User: A phenylalanine sits on an exposed strand of my target, a cupin from Pseudomonadota, right where a 63-residue minibinder meets it.

The target sequence is: MNIKFDFIEINNPYKLLYSMLPNQGCLEFQRDSPFKEHKWHTHSNDETLLILEGEMEVYYEEGSKICSAGDIIYLPSMKKHGSKALSNGAVYAIATEFIDFNV

The starting binder is: MPGTVIRIRQRGNETIVTIYVRDDSSSDEDLERLLEEILRRFMSSGERLRDIRLRIVINRRSQ

This is the structural model for those sequences.
């Protein structure tokens, strides 16, 4: 499985983030300062990132994408990737599973 | 909030806040309210020059 990108309009961010909340487990929120880089790495679990504010370049073996508010990134387990916040920094949420926001 | 523990750790320019939510009796409404308050403060802080990692660790036993 490869990295996939999607988009959702953020009209009510609390409702979206509540849908990312597991019954058991962890939901993370990160604020990366301008140009903060999370260099090439992998995770043992699938992840969903939802960008809330700012801009972040997500890079992977097949390419890269600059993501901003409303962008969704599906990161399969063990897929190499990295990220770098741009000049405005970035704020995003991370779920430890793939989240279907359209249900 | 019953069953909530907060730990804060500083590492250089990064602040790591871990919120442990263990809930035997809290409603979904209580959890939603907690999440909204945490996120409102997080999103409105204006401290864009700091790296912040907020971890919300949930263990709900009332299934």
């Amino acid at each position: 499985m490869n990295i996939k990108f999607d988009f959702i309009e953020i009209n009510n961010p609390y409702k979206l983030l509540y849908s990312m909340l597991p019954n058991q487990g962890c939901l993370e929120f990160q604020r990366d300062s301008p140009f903060k880089e999370h260099k090439w790495h992998t995770h043992s679990n699938d992840e969903t990132l939802l960008i809330l504010e700012g801009e972040m370049e997500v890079y992977y073996e097949e390419g890269s994408k600059i993501c901003s508010a409303g962008d969704i990134i599906y990161l399969p387990s063990m897929k190499k990737h990295g990220s770098k916040a741009l000049s405005n920094g970035a704020v995003y949420a991370i779920a430890t599973e793939f989240i279907d926001f359209n249900v | 909030m019953p069953g909530t523990v907060i730990r804060i750790r500083q590492r250089g320019n990064e602040t790591i806040v871990t919120i442990y939510v263990r809930d035997d009796s809290s409603s979904d409404e209580d959890l939603e309210r907690l999440l909204e308050e945490i996120l409102r403060r997080f999103m409105s802080s204006g401290e864009r020059l700091r790296d912040i990692r907020l971890r919300i660790v949930i263990n709900r036993r009332s299934q």

How do they fit together?

Reply: All structures and binding effects here are computed, and none is measured. That phenylalanine is the target's Phe29. The binder's third strand pairs with the target strand from Gly25 to Arg31, while its helix covers Phe29 and the target's Tyr14, Leu17, Tyr18 and Leu21. Each round edits the best design so far and is compared with it.

User: What does R60G do, at the end of the binder's third strand?

Reply: It is predicted to weaken binding, so it is dropped. Arg60 rests against target Asn23 and shares a backbone hydrogen bond with it, whereas glycine only brushes Asn23 and Gln24. Binder Asn59 also loses its bond to Gln24. Flexible glycine probably lets the strand end fray.

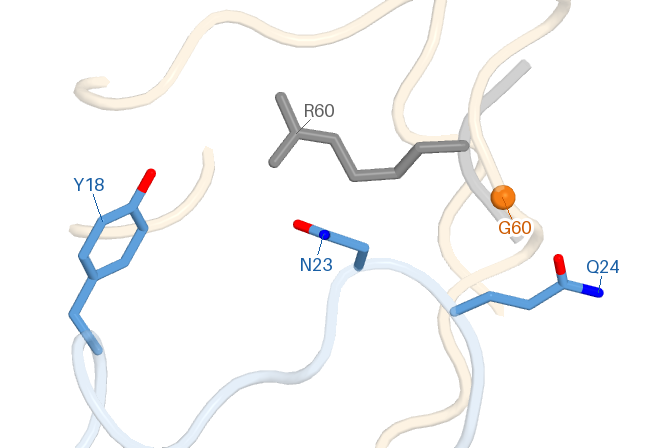
R60G is shown near target Tyr18, Asn23 and Gln24, with the old side chain gray, the new one orange and target residues blue. Each close-up shows one of several predicted models, with close polar atoms joined by dashes; the text goes by what most predictions agree on, which may be fewer bonds.

User: And R48Q+R53A+I58L?

Reply: The set is computed to be unfavorable and is not kept. In the binder's loop, Gln48 gives up arginine's salt bridge to target Glu53. On the strand, Ala53 loses most of the contact with target Gln30, while Leu58 keeps target Leu21 and adds Pro22. The lost contacts may outweigh the gain, but no edit is isolated.

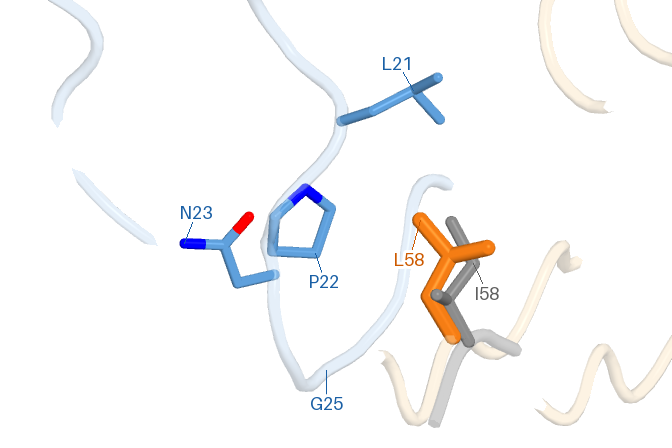
I58L is shown with target Leu21, Pro22, Asn23 and Gly25.

User: What about I58L in other company, as M43F+L54M+I58L?

Reply: Predicted binding is essentially unchanged, and the starting design stays. On the helix, Phe43 keeps methionine's contact with target Val91 and adds Phe29 and Arg31. Met54 lies against Phe29 as leucine does, and Leu58 again reaches Pro22. These hydrophobic swaps seem tolerated together, though their extra contacts bring no net gain.

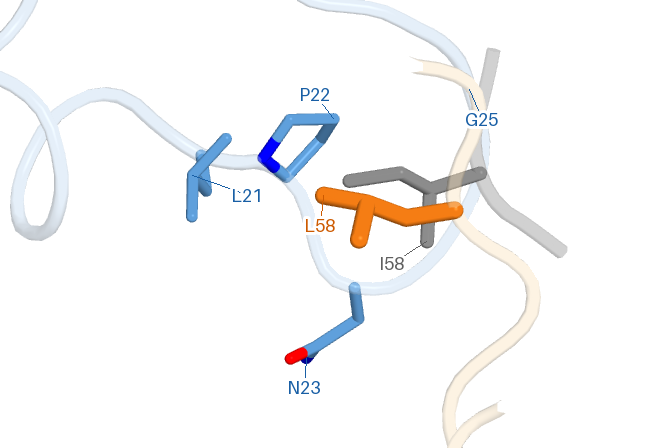
I58L appears beside target Leu21, Pro22, Asn23 and Gly25.

User: How does D28E fare, early in the binder's helix?

Reply: This edit is computed to be favorable and enters the best design so far. Both side chains touch target Tyr18, so the contacts do not explain the gain. Glutamate keeps the charge, reaches farther and generally suits a helix better, which may help.

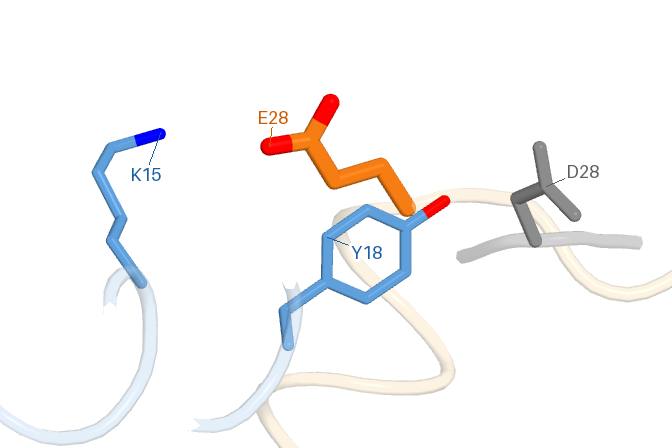
D28E is shown near target Lys15 and Tyr18.

User: With Glu28 in place, what about L39F+L54I+I58Y?

Reply: Together they are predicted to weaken binding and are discarded. Phe39 adds target Pro13 and Leu17 to leucine's Tyr14 and Phe29. Ile54 stays against Phe29, and Tyr58 touches Leu21 as well as Pro22. However, binder Leu31 loses target Tyr18, and binder Arg55 loses Cys26. The new rings may be too bulky for the fit.

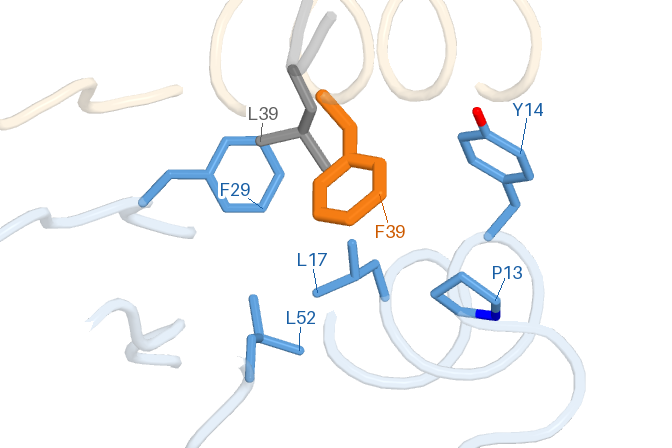
L39F is shown among target Pro13, Tyr14, Leu17, Phe29 and Leu52.

User: And L39V+M43L+I58V?

Reply: The computed effect is neutral, so none is adopted. Val39 reaches target Tyr14 and Phe29 just as leucine does. Leu43 keeps Phe29 but loses methionine's packing against Gln30 and Arg31. Val58 touches Leu21 alongside Pro22 and preserves the backbone bond to Gly25. Shorter hydrophobic side chains appear sufficient here.

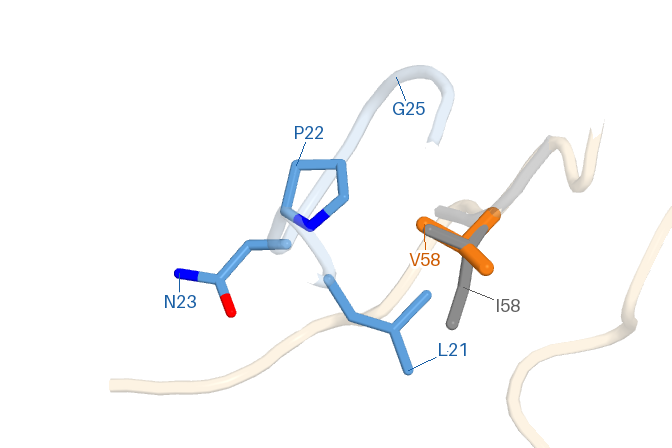
I58V is shown with target Leu21, Pro22, Asn23 and Gly25.

User: Suppose I58V is paired differently, in L49N+I58V?

Reply: That pair is predicted to strengthen binding, and both edits carry forward. Val58 again adds target Leu21, while binder position 49 only grazes target Ser33 with either residue. A polar asparagine may suit this loop better than a leucine with little to bury against, but the credit cannot be divided.

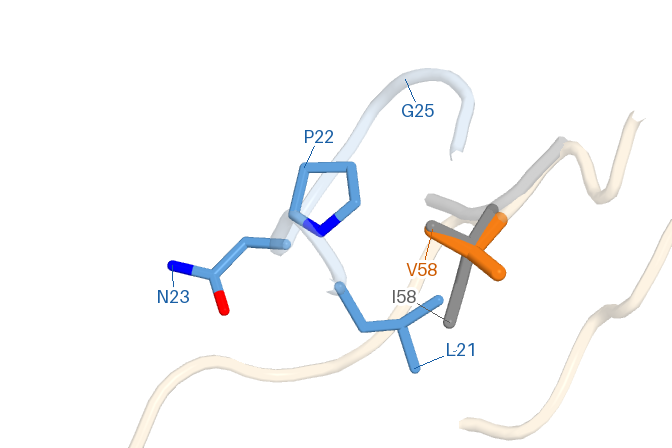
I58V appears next to target Leu21, Pro22, Asn23 and Gly25.

User: What happens with L35F+L39V+R48P?

Reply: The combination is computed to be favorable and becomes the best design so far. Leu35 touches target Leu17 and Tyr18, whereas Phe35 also reaches Leu21, Leu27 and Phe29. Val39 retains Tyr14 and Phe29. Pro48 gives up arginine's hydrogen bond to the backbone of target Ser87 and only skims the surface. The ring plausibly fills the hydrophobic patch between the target's helix and strand, with valine leaving it room, although none of these edits is tested alone.

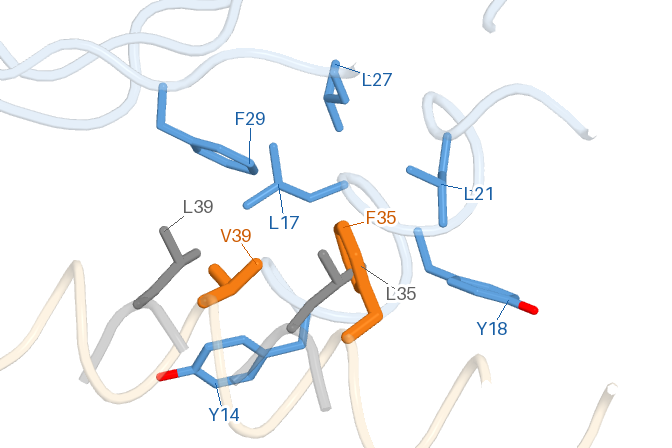
L35F and L39V are shown against target Tyr14, Leu17, Tyr18, Leu21, Leu27 and Phe29.

User: Does I8V, in the binder's first strand, change anything?

Reply: Predicted binding holds steady, and Ile8 stays. Neither residue has a lasting contact with the target, and both are branched side chains well suited to a strand.

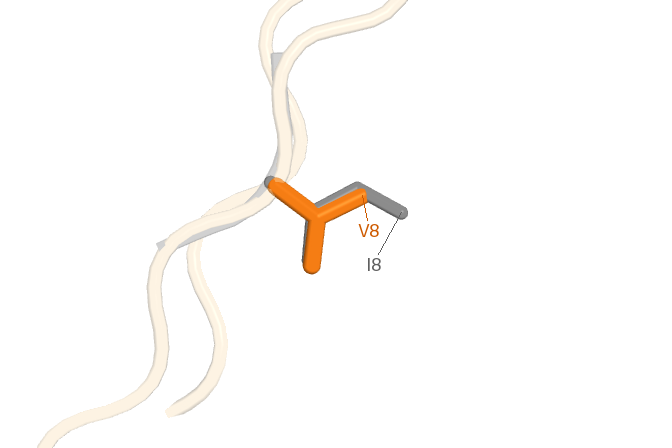
I8V is shown with no target residue close enough to draw.

User: What about reversing a helix charge with E32R?

Reply: It makes no appreciable computed difference, so Glu32 remains. Both residues lie against target Tyr18. That contact probably relies on the long carbon stretch they share more than on the charge at the tip.

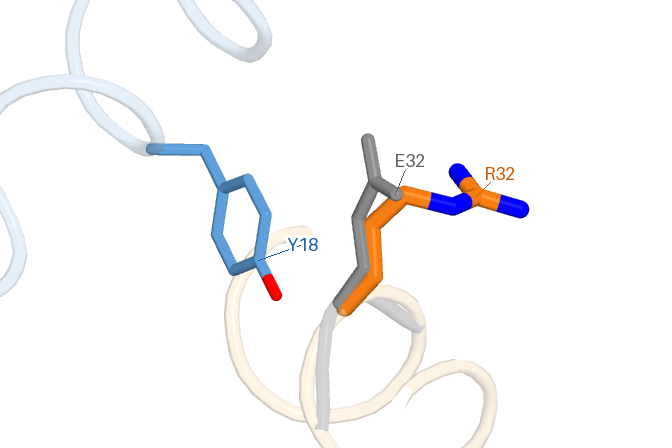
E32R is shown beside target Tyr18.

User: And F42M, farther along the helix?

Reply: It is predicted to weaken binding sharply and is rejected. Phe42 lies against target Phe29, Gln30 and Val91. Methionine loses Val91, and neighboring binder Met43 loses target Leu52. New hydrogen bonds from the binder to target Arg31 do not compensate. Since this edit comes alone, it suggests that the spot needs a broad, rigid ring, which a flexible hydrophobic chain replaces poorly.

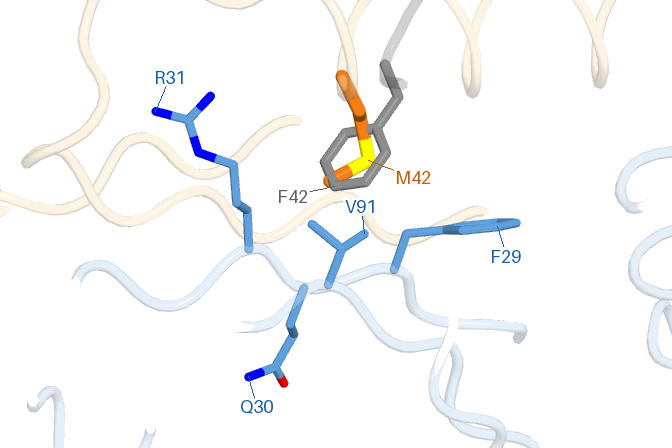
F42M is shown with target Phe29, Gln30, Arg31 and Val91.

User: How about E32R+N49K+D51P?

Reply: These are computed to be unfavorable and are left out. Arg32 still touches target Tyr18, and Lys49 loses asparagine's faint contacts. Pro51 gives up aspartate's hydrogen bonds to target Ser33 and its salt bridge to Lys36, while binder Ile52 loses its backbone pairing with Arg31. E32R is neutral alone, so suspicion falls on the loop edits, especially the proline.

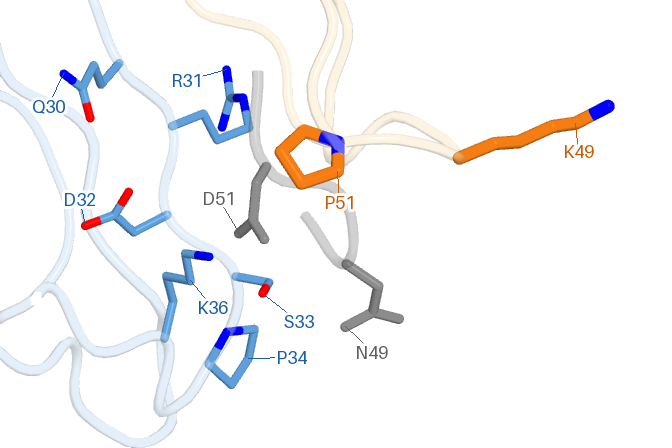
D51P and N49K are shown near target Gln30, Arg31, Asp32, Ser33, Pro34 and Lys36.

User: What does R40E+F42N do?

Reply: The pair is computed to be strongly unfavorable, so neither is kept. Glu40 trades arginine's packing against target Tyr14 for a hydrogen bond. Asn42 leaves target Phe29, Gln30 and Val91, and binder Phe35 loses Leu27 and Phe29. Given the F42M result, removing the ring is the likely main cause, though Glu40 may contribute.

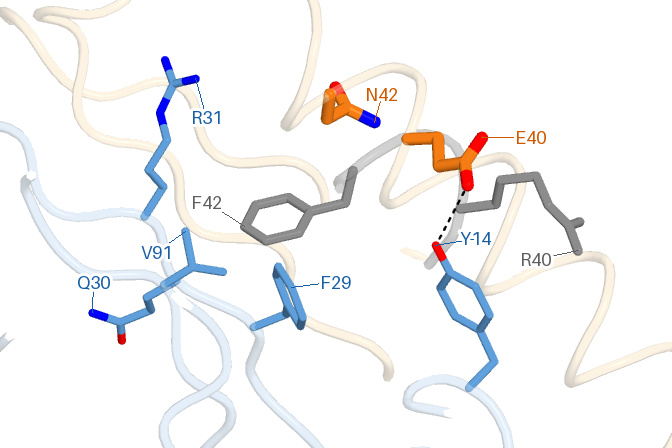
F42N and R40E are shown with target Tyr14, Phe29, Gln30, Arg31 and Val91.

User: And R11E+I52T?

Reply: The prediction is about level, and the design stays as it is. Binder position 11 has no stable target contact either way. Thr52 loses isoleucine's packing against target Arg31 and its bond to Gln30, but keeps the backbone pairing with Arg31. That pairing may matter more than the side chain.

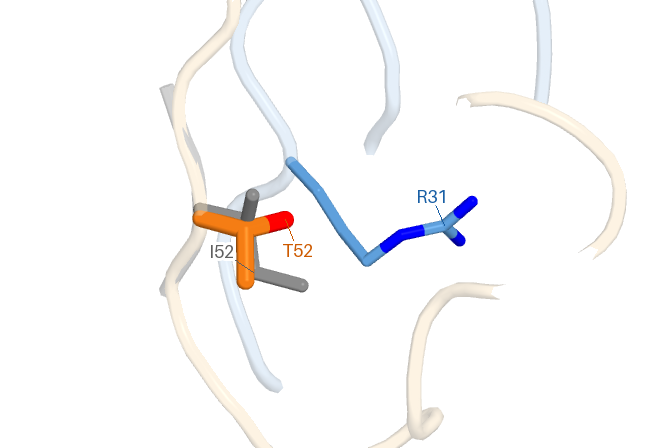
I52T is shown beside target Arg31.

User: What about E47A, in the binder's loop?

Reply: No real change in binding is predicted, and Glu47 is retained. Glutamate and alanine both make only glancing contact with target Arg31, so the negative charge seems to add little.

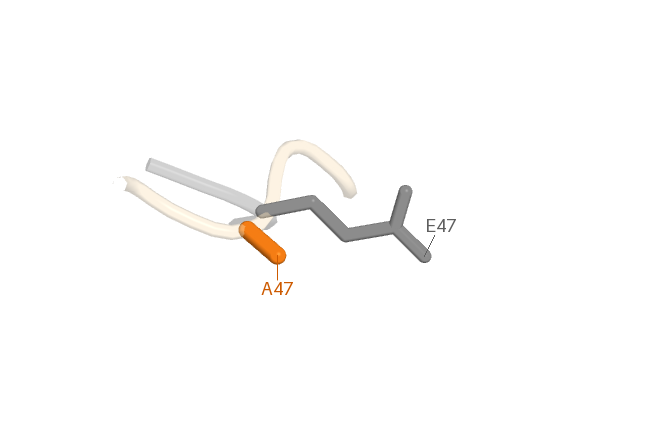
E47A is shown without target residues, as none is near enough to draw.

User: How does R40Q+V58Y compare?

Reply: A large weakening of binding is predicted, and the pair is set aside. Gln40 touches target Tyr14 as arginine does. Tyr58 keeps valine's contacts with Leu21, Asn23 and Gly25 but loses the backbone hydrogen bond to Gln24, and binder Leu31 loses target Tyr18. Crowding by tyrosine would also fit round 5, but losing Arg40 could matter too.

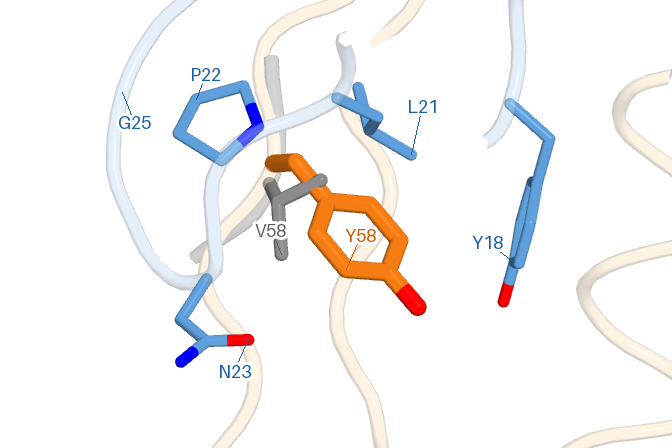
V58Y is shown near target Tyr18, Leu21, Pro22, Asn23 and Gly25.

User: And L31N+D51P+I52T?

Reply: This set is computed to be unfavorable and is not carried forward. Leu31 covers target Tyr18 and Leu21, whereas polar Asn31 hardly reaches Tyr18. Pro51 again forfeits target Ser33 and Lys36, making a backbone bond to Arg31 instead. Thr52 keeps its strand pairing but loses its packing against Arg31. Since I52T is tolerated in round 14, the other two edits are likelier causes.

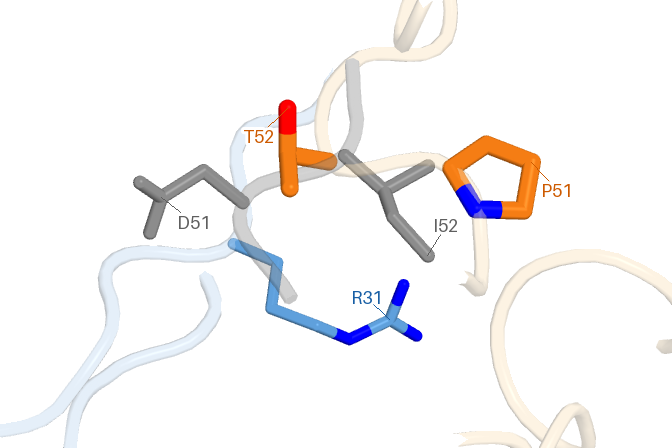
D51P and I52T are shown by target Arg31, with the old binder laid onto the new pose.

User: What about E32D+N49F+L54G?

Reply: They are predicted to weaken binding greatly and are dropped. The shorter Asp32 loses target Tyr18, and Phe49 only brushes Ser33. Gly54 keeps the backbone bond to target Phe29 but has no side chain to cover its ring, and binder Phe35 and Val39 lose Phe29 too. A cavity and a floppier strand at position 54 are plausible causes, though that edit is not isolated.

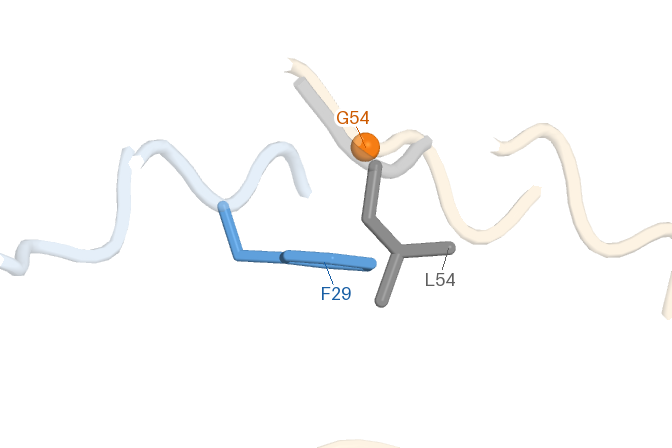
L54G is shown beside target Phe29.

User: Which design is best overall?

Reply: The one from round 8, carrying D28E+L35F+L39V+R48P+L49N+I58V. It is predicted to bind far more strongly than the start, and its interface is modelled with confidence.

Its sequence is: MPGTVIRIRQRGNETIVTIYVRDDSSSEEDLERLFEEIVRRFMSSGEPNRDIRLRIVVNRRSQ

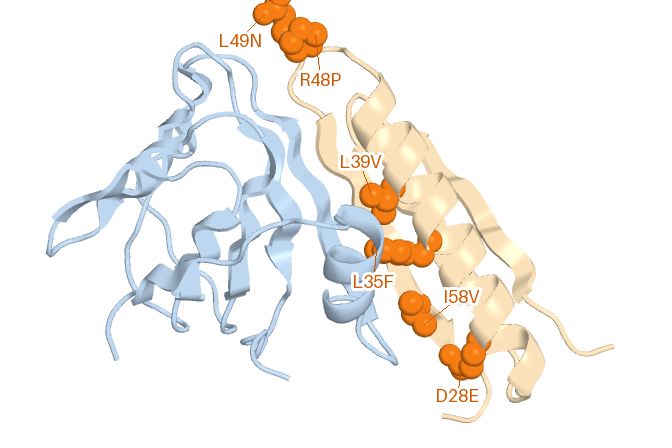
The whole final complex is shown with the target pale blue, the binder pale orange and side chains that differ from the start as orange spheres.

User: So what does this target want from a binder?

Reply: The predictions favor a strand paired with the target's Gly25 to Arg31, and hydrophobic side chains enclosing its Phe29. On the binder, phenylalanine at 42 has the clearest support. The best design adds a ring at 35 beside a compact valine at 39, with leucine at 54, isoleucine at 56 and valine at 58. Its Leu31 covers target Tyr18 and Leu21.

Around that core, the predictions favor aspartate at binder position 51 for target Ser33 and Lys36, glutamate at 28, a long side chain of either charge at 32, and keeping Arg60 against target Asn23.

They disfavor replacing Phe42 with methionine or putting glycine at 60. From combined edits, and so less certainly, they also argue against asparagine at 31 or 42, proline at 51, glycine at 54 and tyrosine at 58.